Residue replacements in a minibinder against a DUF4142 protein

The target is a DUF4142 domain-containing protein from Acetobacteroides.

Target sequence: MKLPNLRSYALFLAVLLWAISASAGYSSIDRSGFYAAYTSASIDGINNFISKLENGSSSESKAFLGALLMRKSGLLNNKKEQLNLFKKGRMLLEKEIETSPNNAEFRFLRITIQEQAPKILGYNKNLEQDKKVLAKGFKDLNQETQKAILGYVQKSRLLKSTDLN

Starting binder sequence: DDEDEVEEVLEEFFESLNSGESSSGGDSFFNERQKELLEKLIRKTAEAGDEDLKERVVERIKDYLGFPVDGFAERIDEEMEKR

Predicted starting complex, target first:
Amino acid sequence: MKLPNLRSYALFLAVLLWAISASAGYSSIDRSGFYAAYTSASIDGINNFISKLENGSSSESKAFLGALLMRKSGLLNNKKEQLNLFKKGRMLLEKEIETSPNNAEFRFLRITIQEQAPKILGYNKNLEQDKKVLAKGFKDLNQETQKAILGYVQKSRLLKSTDLN
Amino acid sequence: DDEDEVEEVLEEFFESLNSGESSSGGDSFFNERQKELLEKLIRKTAEAGDEDLKERVVERIKDYLGFPVDGFAERIDEEMEKR
Repeated sequence: MKLPNLRSYALFLAVLLWAISASAGYSSIDRSGFYAAYTSASIDGINNFISKLENGSSSESKAFLGALLMRKSGLLNNKKEQLNLFKKGRMLLEKEIETSPNNAEFRFLRITIQEQAPKILGYNKNLEQDKKVLAKGFKDLNQETQKAILGYVQKSRLLKSTDLN
Repeated sequence: DDEDEVEEVLEEFFESLNSGESSSGGDSFFNERQKELLEKLIRKTAEAGDEDLKERVVERIKDYLGFPVDGFAERIDEEMEKR
């Protein structure tokens, strides 16, 4: 039985908070590196970042991997490989959106893919909902993500600066 | 018959995809022949006027590509309304 004094409770609480913090995984994905790879035309640069994500178990790792796979698919020369990689990446990102539907960053990633997809496929059916979630959560995103989104807006036909308010 | 014509175009589209040639993403994801086959498929499917056939064609393309094809289905519906 723990002693009923304040010092014993404080020590127990401190150990518990430390364990929670350690298990929560304070390590986060390098957003600057991710968006540099994501916007590049370099298959080698994309592959290097993919290798950092492939064994990750977090929702962020899976969503970012999905986005990178779909981005990479656009750079491939073989249609069958292109389709297989796009399908894998889409399944990864869509699953994380289903799990965390209010994650504004995941919705941003899907907006960028929707803009790149062939128009005859109509893969833009989620665009308005994705914009609403992004607008609602934009101010709470980390600064590197906000910077990437604002940079994307400068050249996007589908995502405007007014969509962020 | 109309169903046989639709099936022939669909098989030709899948064979064209299996040739191994690709293009950049976005609007160039399909080469010119593949785009022509998709347009022909839309027209032939709409001319058949058969909702069950349309649903099967849309599902086969979705399954082959591995992602949504709502825009393709909408194009068929638009063509059917003209008839």

Every structure and every effect described here comes from a model's prediction of the interface, not from measurement.

1. The replacement S28M, in a binder loop, is expected to enhance affinity. Serine has no stable contact, whereas methionine lies against target Phe86 and Gln116, and its backbone hydrogen-bonds to target Gln82 and the Gln116 backbone. Binder Ser23 and Gly26 give up their bonds to those same glutamines. The long nonpolar side chain probably anchors the loop where serine cannot reach. This candidate becomes the parent sequence, on which further replacements are made.

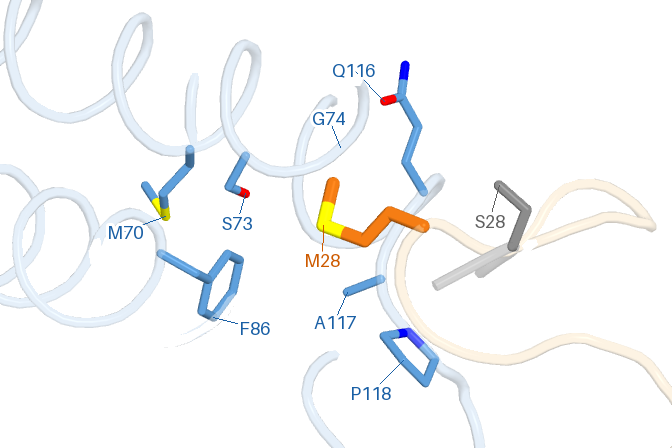
S28M with the old binder laid onto the new pose, showing the old side chain in gray, the new one in orange and target residues, including Met70, Phe86 and Gln116, in blue. Only one of the repeated predictions is pictured each time, with dashes for its possible hydrogen bonds; the description keeps to bonds found in a majority of the models.

2. With F30Y/L38S, in the loop and helix 2, predicted binding is much weaker. In the parent sequence, Phe30 rests on target Pro118 and Leu121, and Leu38 on target Ile120. The candidate cannot be placed reliably on the target. Both replacements bring a hydroxyl to a nonpolar patch, a plausible cost, but their effects cannot be separated. Neither is kept.

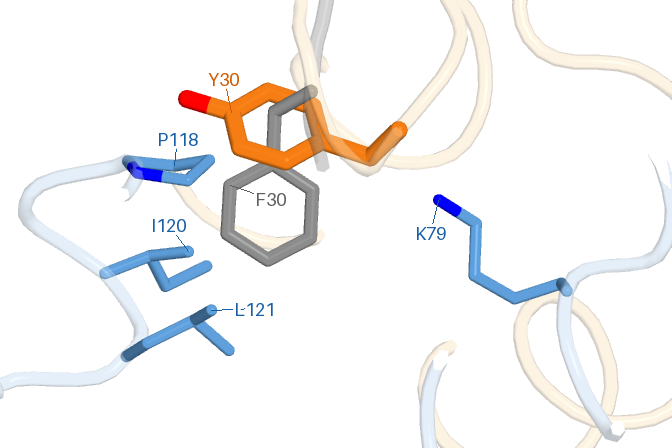
F30Y beside target Lys79, Pro118, Ile120 and Leu121.

3. The loop replacement F30G comes out behind in the prediction. Glycine only grazes target Pro118 and loses the phenylalanine's contact with Leu121, while neighboring binder Phe29 loses its backbone hydrogen bond to target Lys79. Removing the side chain probably both uncovers the patch and loosens the loop. The parent sequence keeps Phe30.

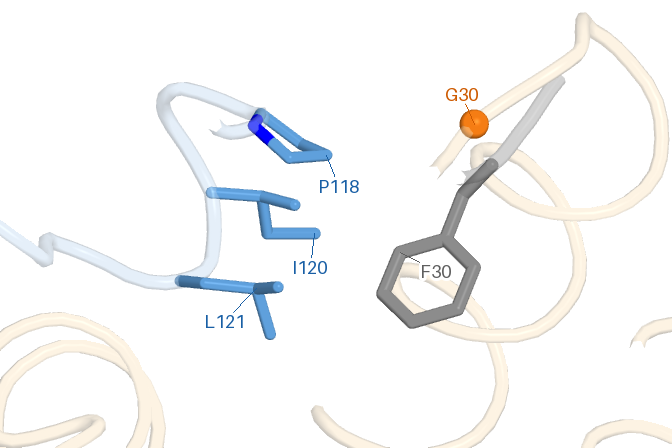
F30G with target Pro118, Ile120 and Leu121.

4. F29L/P68F changes two binder loops, and computed binding goes down sharply. Beforehand, binder Phe29 sits among target Gln82, Leu83, Phe86 and Pro118, while binder Pro68 just brushes target Arg90. Afterward there is no dependable model of the complex, so this candidate alone cannot show which replacement does the harm. The pair is dropped.

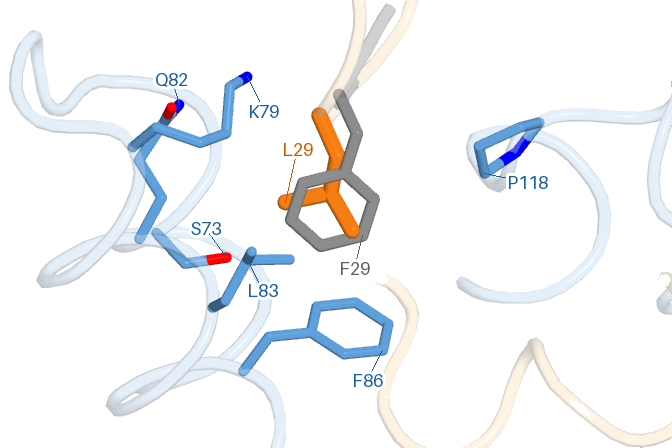
F29L among target Lys79, Gln82, Leu83, Phe86 and Pro118.

5. A candidate carrying D27K is less likely to bind, by the model. This loop residue trades its packing against target Pro118 for a faint touch on Gly74, and binder Met28 loses its backbone bonds to target Gln82 and Gln116. Aspartate pairs with target Lys119 in the starting design, so a positive charge here may be repelled and unsettle the loop. Binder Asp27 stays.

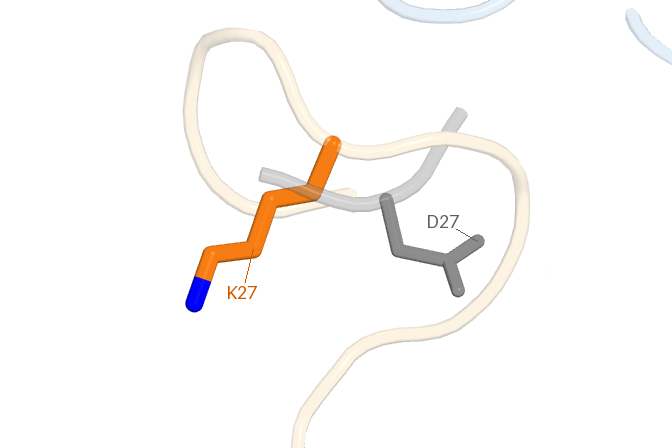
D27K with the old binder laid onto the new pose and no target residue near enough to draw.

6. F30P, in the same loop, leaves predicted binding about the same. Proline still meets target Pro118, though not Leu121, and the binder shifts. Its Phe67 and Pro68 reach target Tyr123, while its Met28 lets go of target Phe86. Set beside glycine, proline suggests that a compact nonpolar ring can stand in for an aromatic one. The parent sequence is unchanged.

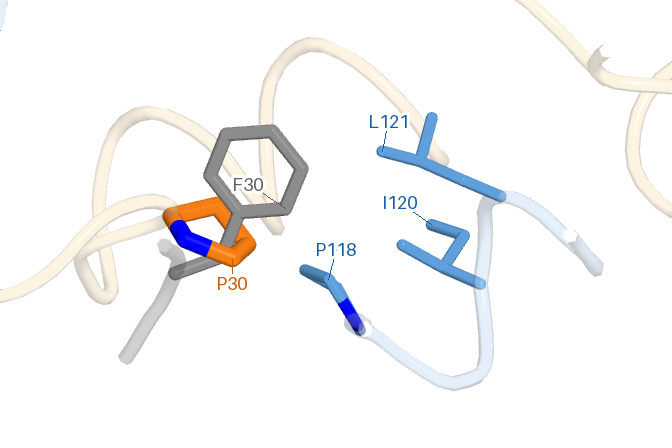
F30P next to target Pro118, Ile120 and Leu121.

7. G66R/V69A, in the loop after helix 3, is expected to reduce affinity. Arginine keeps the glycine's backbone hydrogen bond to target Lys87 and adds nothing, while alanine loses the valine's light touch on target Leu121. Either a positive charge near that lysine or the smaller nonpolar side chain could be responsible. Both replacements are discarded.

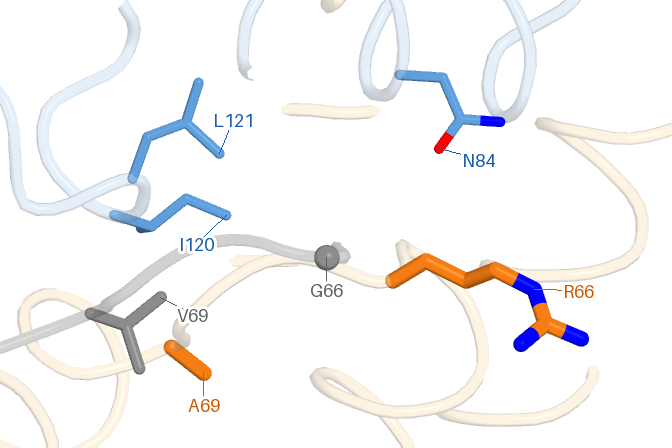
G66R/V69A with target Asn84, Ile120 and Leu121.

8. With E74A, in helix 4, computed binding holds roughly level. Glutamate forms a salt bridge with target Lys125, and alanine makes no lasting contact. The bridge therefore seems to contribute little, as often happens when water competes for both charges. The replacement is not adopted.

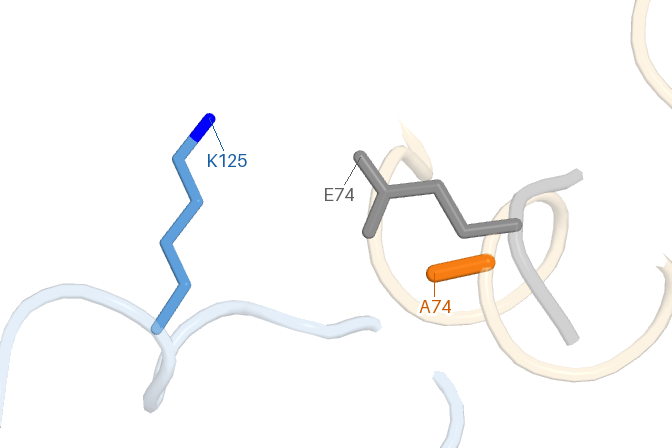
E74A and target Lys125.

9. The loop replacement F29L, now alone, comes out ahead in the prediction. Leucine keeps the backbone hydrogen bond to target Lys79 and the packing against Gln82, Phe86 and Pro118, but no longer reaches Leu83. No new contact explains the gain, though a smaller side chain may fit more easily. The result points to P68F, alone or in combination, as the trouble in candidate 4. F29L joins the parent sequence.

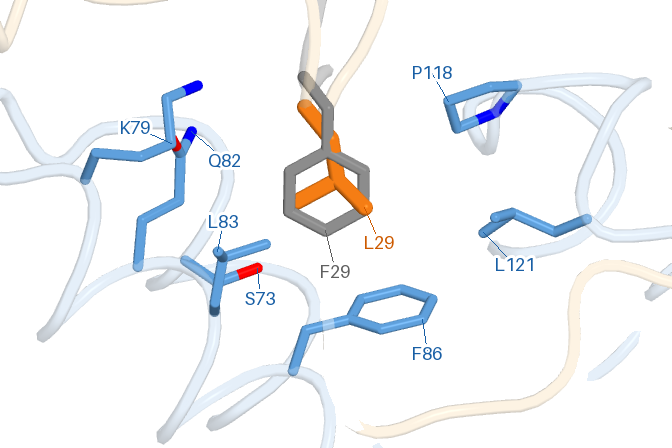
F29L among target Lys79, Gln82, Leu83, Phe86, Pro118 and Leu121.

10. After L65V, in helix 3, predicted binding is weaker. Valine meets target Leu83 just as leucine does, but elsewhere binder Met28 loses target Ile113 and binder Phe67 loses target Lys87. The shorter, beta-branched side chain may alter how neighbors such as that phenylalanine settle. The parent sequence stays as it is.

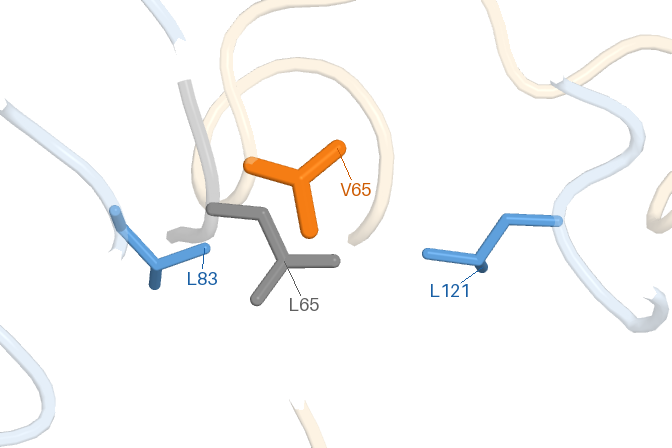
L65V beside target Leu83 and Leu121.

11. M28T/V69W, a replacement in each of two loops, makes the candidate far less likely to bind, by the model. Binder Met28 had lain against target Phe86, Ile113 and Gln116, and binder Val69 had skimmed target Ile120 and Leu121. No trustworthy arrangement of the complex remains. Threonine may be too short, tryptophan too bulky, or both, and neither is carried forward.

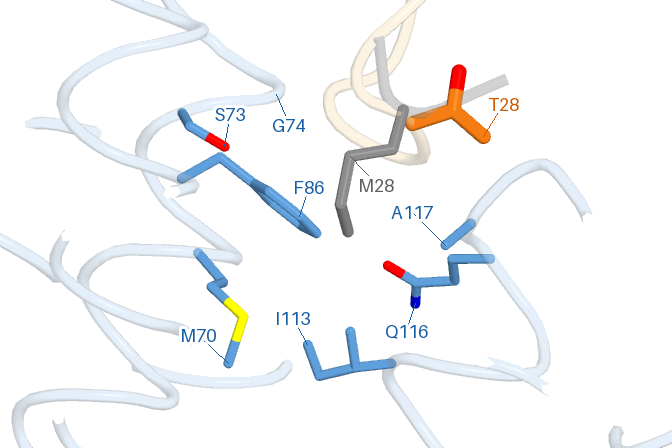
M28T with target Met70, Phe86, Ile113, Gln116 and Ala117.

12. Y64F, in helix 3, makes no real difference to computed binding. Neither ring holds a consistent contact with the target in this comparison, so removing the hydroxyl presumably costs and gains little. The binder retains Tyr64.

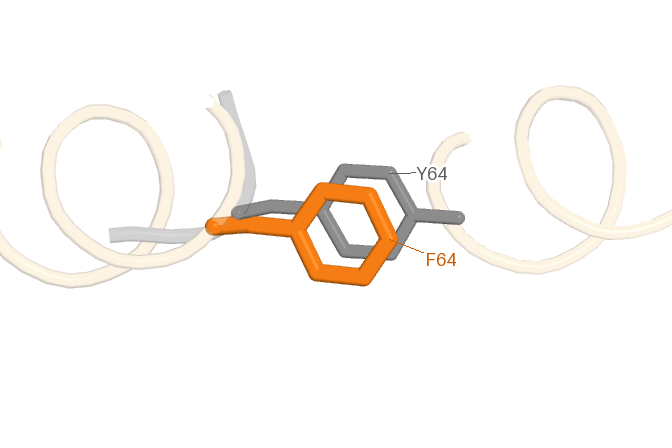
Y64F, with no target residue close enough to be shown.

13. F30I/L38F, in the loop and helix 2, is expected to reduce affinity greatly. In the parent sequence, Phe30 covers target Pro118 and Ile120, and Leu38 also leans on that isoleucine. The model finds no convincing placement for the candidate. Both new residues are nonpolar, which suggests that shape matters here as well as oiliness, although neither can be blamed alone. The pair is set aside.

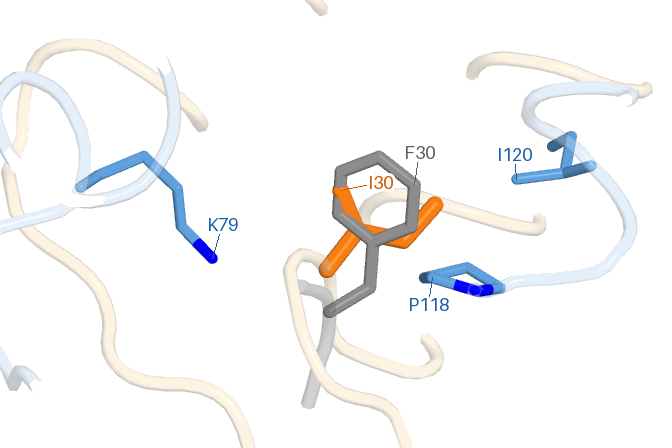
F30I near target Lys79, Pro118 and Ile120.

14. With L65V/F67L, in helix 3 and the following loop, computed binding goes up. Binder Leu67 keeps the phenylalanine's contacts with target Phe86, Lys87 and Leu121 but releases Leu83, and binder Val65 only skims target Leu83 and Leu121. Elsewhere, binder Asp27 gains target Ala117, and binder Met28 exchanges target Ile113 for Met70. Since L65V alone falls behind on the same parent sequence, the credit appears to belong to F67L, at least alongside valine. Leucine may seat more easily than a rigid ring. Both replacements enter the parent sequence.

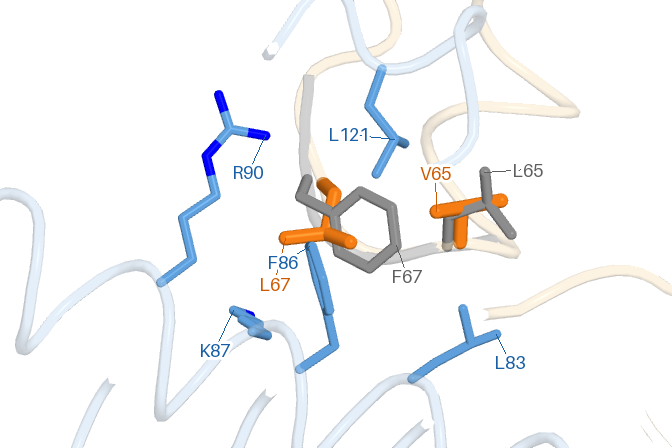
L65V/F67L with target Leu83, Phe86, Lys87, Arg90 and Leu121.

15. The two loop replacements D27A/V69K come out far behind in the prediction. Binder Asp27 had rested against target Ala117 and Pro118, with binder Val69 at the edge of target Ile120 and Leu121. The new complex is too uncertain for contacts to be read. Both changes add net positive charge, which may suit this lysine-rich site poorly, but their shares are unknown. Neither is retained.

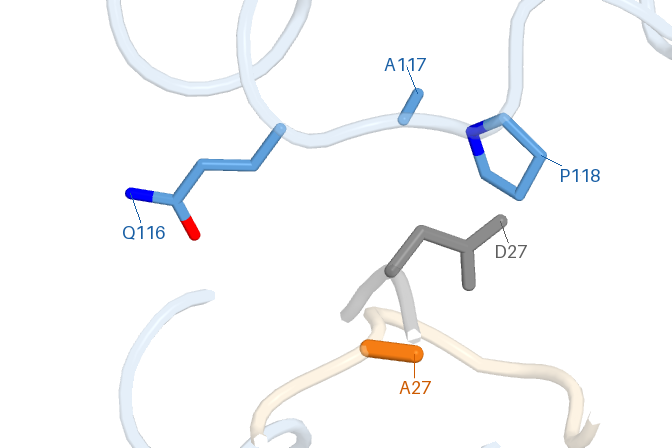
D27A beside target Gln116, Ala117 and Pro118.

16. For L17P/L38I, in a loop and helix 2, predicted binding is stronger. Proline gives up the leucine's contact with target Lys79, but adjacent binder Asn18 now lies against that lysine and hydrogen-bonds to it and to the backbone of target Asn77. Binder Ile38 keeps the contact with target Ile120. Proline may steer the loop so that the asparagine can engage, though neither replacement is tested alone. This candidate becomes the parent sequence.

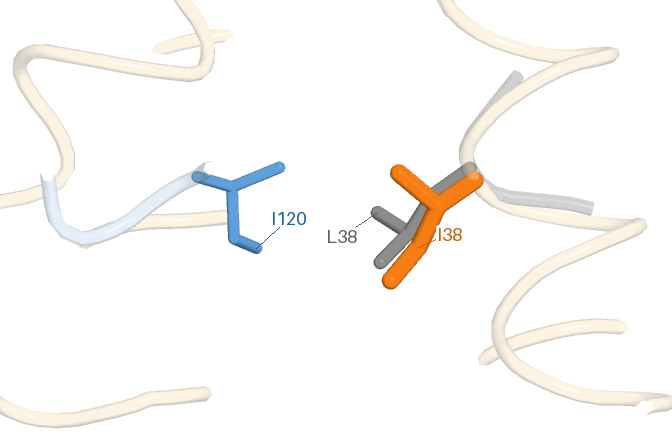
L38I and target Ile120.

17. The loop replacement D27V sends computed binding steeply down. Aspartate sits against target Ala117 and Pro118, whereas with valine the binder has no reliable position. Together with the lysine and alanine candidates, this suggests a need for aspartate's negative charge or its influence on loop shape, since packing alone does not explain so large a loss. The replacement is rejected.

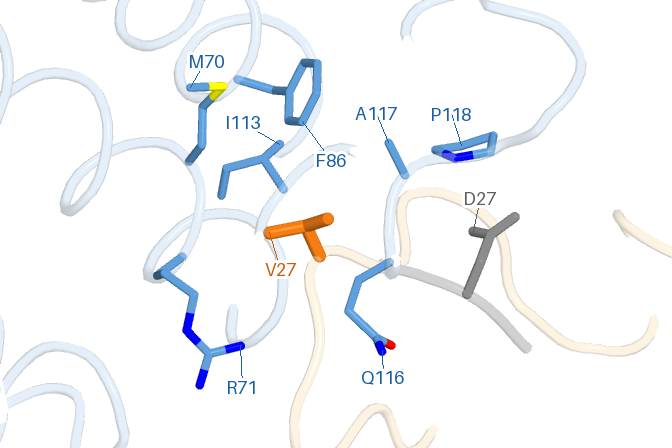
D27V laid onto the earlier design's pose, with target residues including Met70, Arg71, Gln116, Ala117 and Pro118.

The best design overall is candidate 16, which carries L17P/S28M/F29L/L38I/L65V/F67L. Its predicted binding is much stronger than that of the starting design, and its interface is modelled with confidence.

Final binder sequence: DDEDEVEEVLEEFFESPNSGESSSGGDMLFNERQKELIEKLIRKTAEAGDEDLKERVVERIKDYVGLPVDGFAERIDEEMEKR

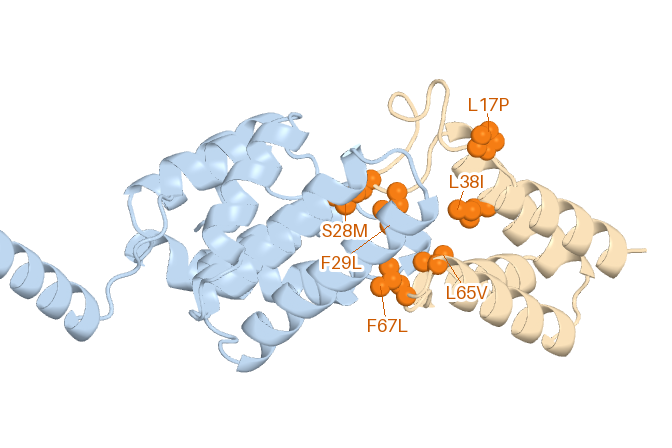
The whole final complex, with the target in pale blue, the binder in pale orange and the side chains that differ from the start as orange spheres.

Against this target, the predictions favor a binder whose loop residues 27 to 30 cover the surface around target Phe86 and Pro118. Binder position 27 does best as aspartate. Position 28 suits a long, flexible nonpolar side chain, with methionine reaching target Phe86, Ile113 and Gln116. Position 29 prefers leucine to phenylalanine, and position 30 needs something to lay against target Pro118, with either phenylalanine or proline serving.

Around that loop, the predictions favor medium-sized aliphatic residues: binder Ile38 on target Ile120, and binder Leu67, tested alongside Val65, on target Phe86, Lys87 and Leu121. Hydrogen bonds complete the modelled interface. Binder Asn18 reaches target Asn77, Lys79 and Gln82, binder Gln34 reaches target Lys79, and the backbones of binder Gly71 and Phe72 pair with that of target Ile120. The binder's Tyr64 hydroxyl and Glu74 salt bridge appear dispensable.

In the binder, the predictions argue against lysine or valine at 27, glycine at 30, and valine at 65 while 67 remains phenylalanine. They also disfavor F30Y/L38S, F30I/L38F, M28T/V69W, D27A/V69K and G66R/V69A, where the evidence applies only to the pairs, and P68F in the company of F29L.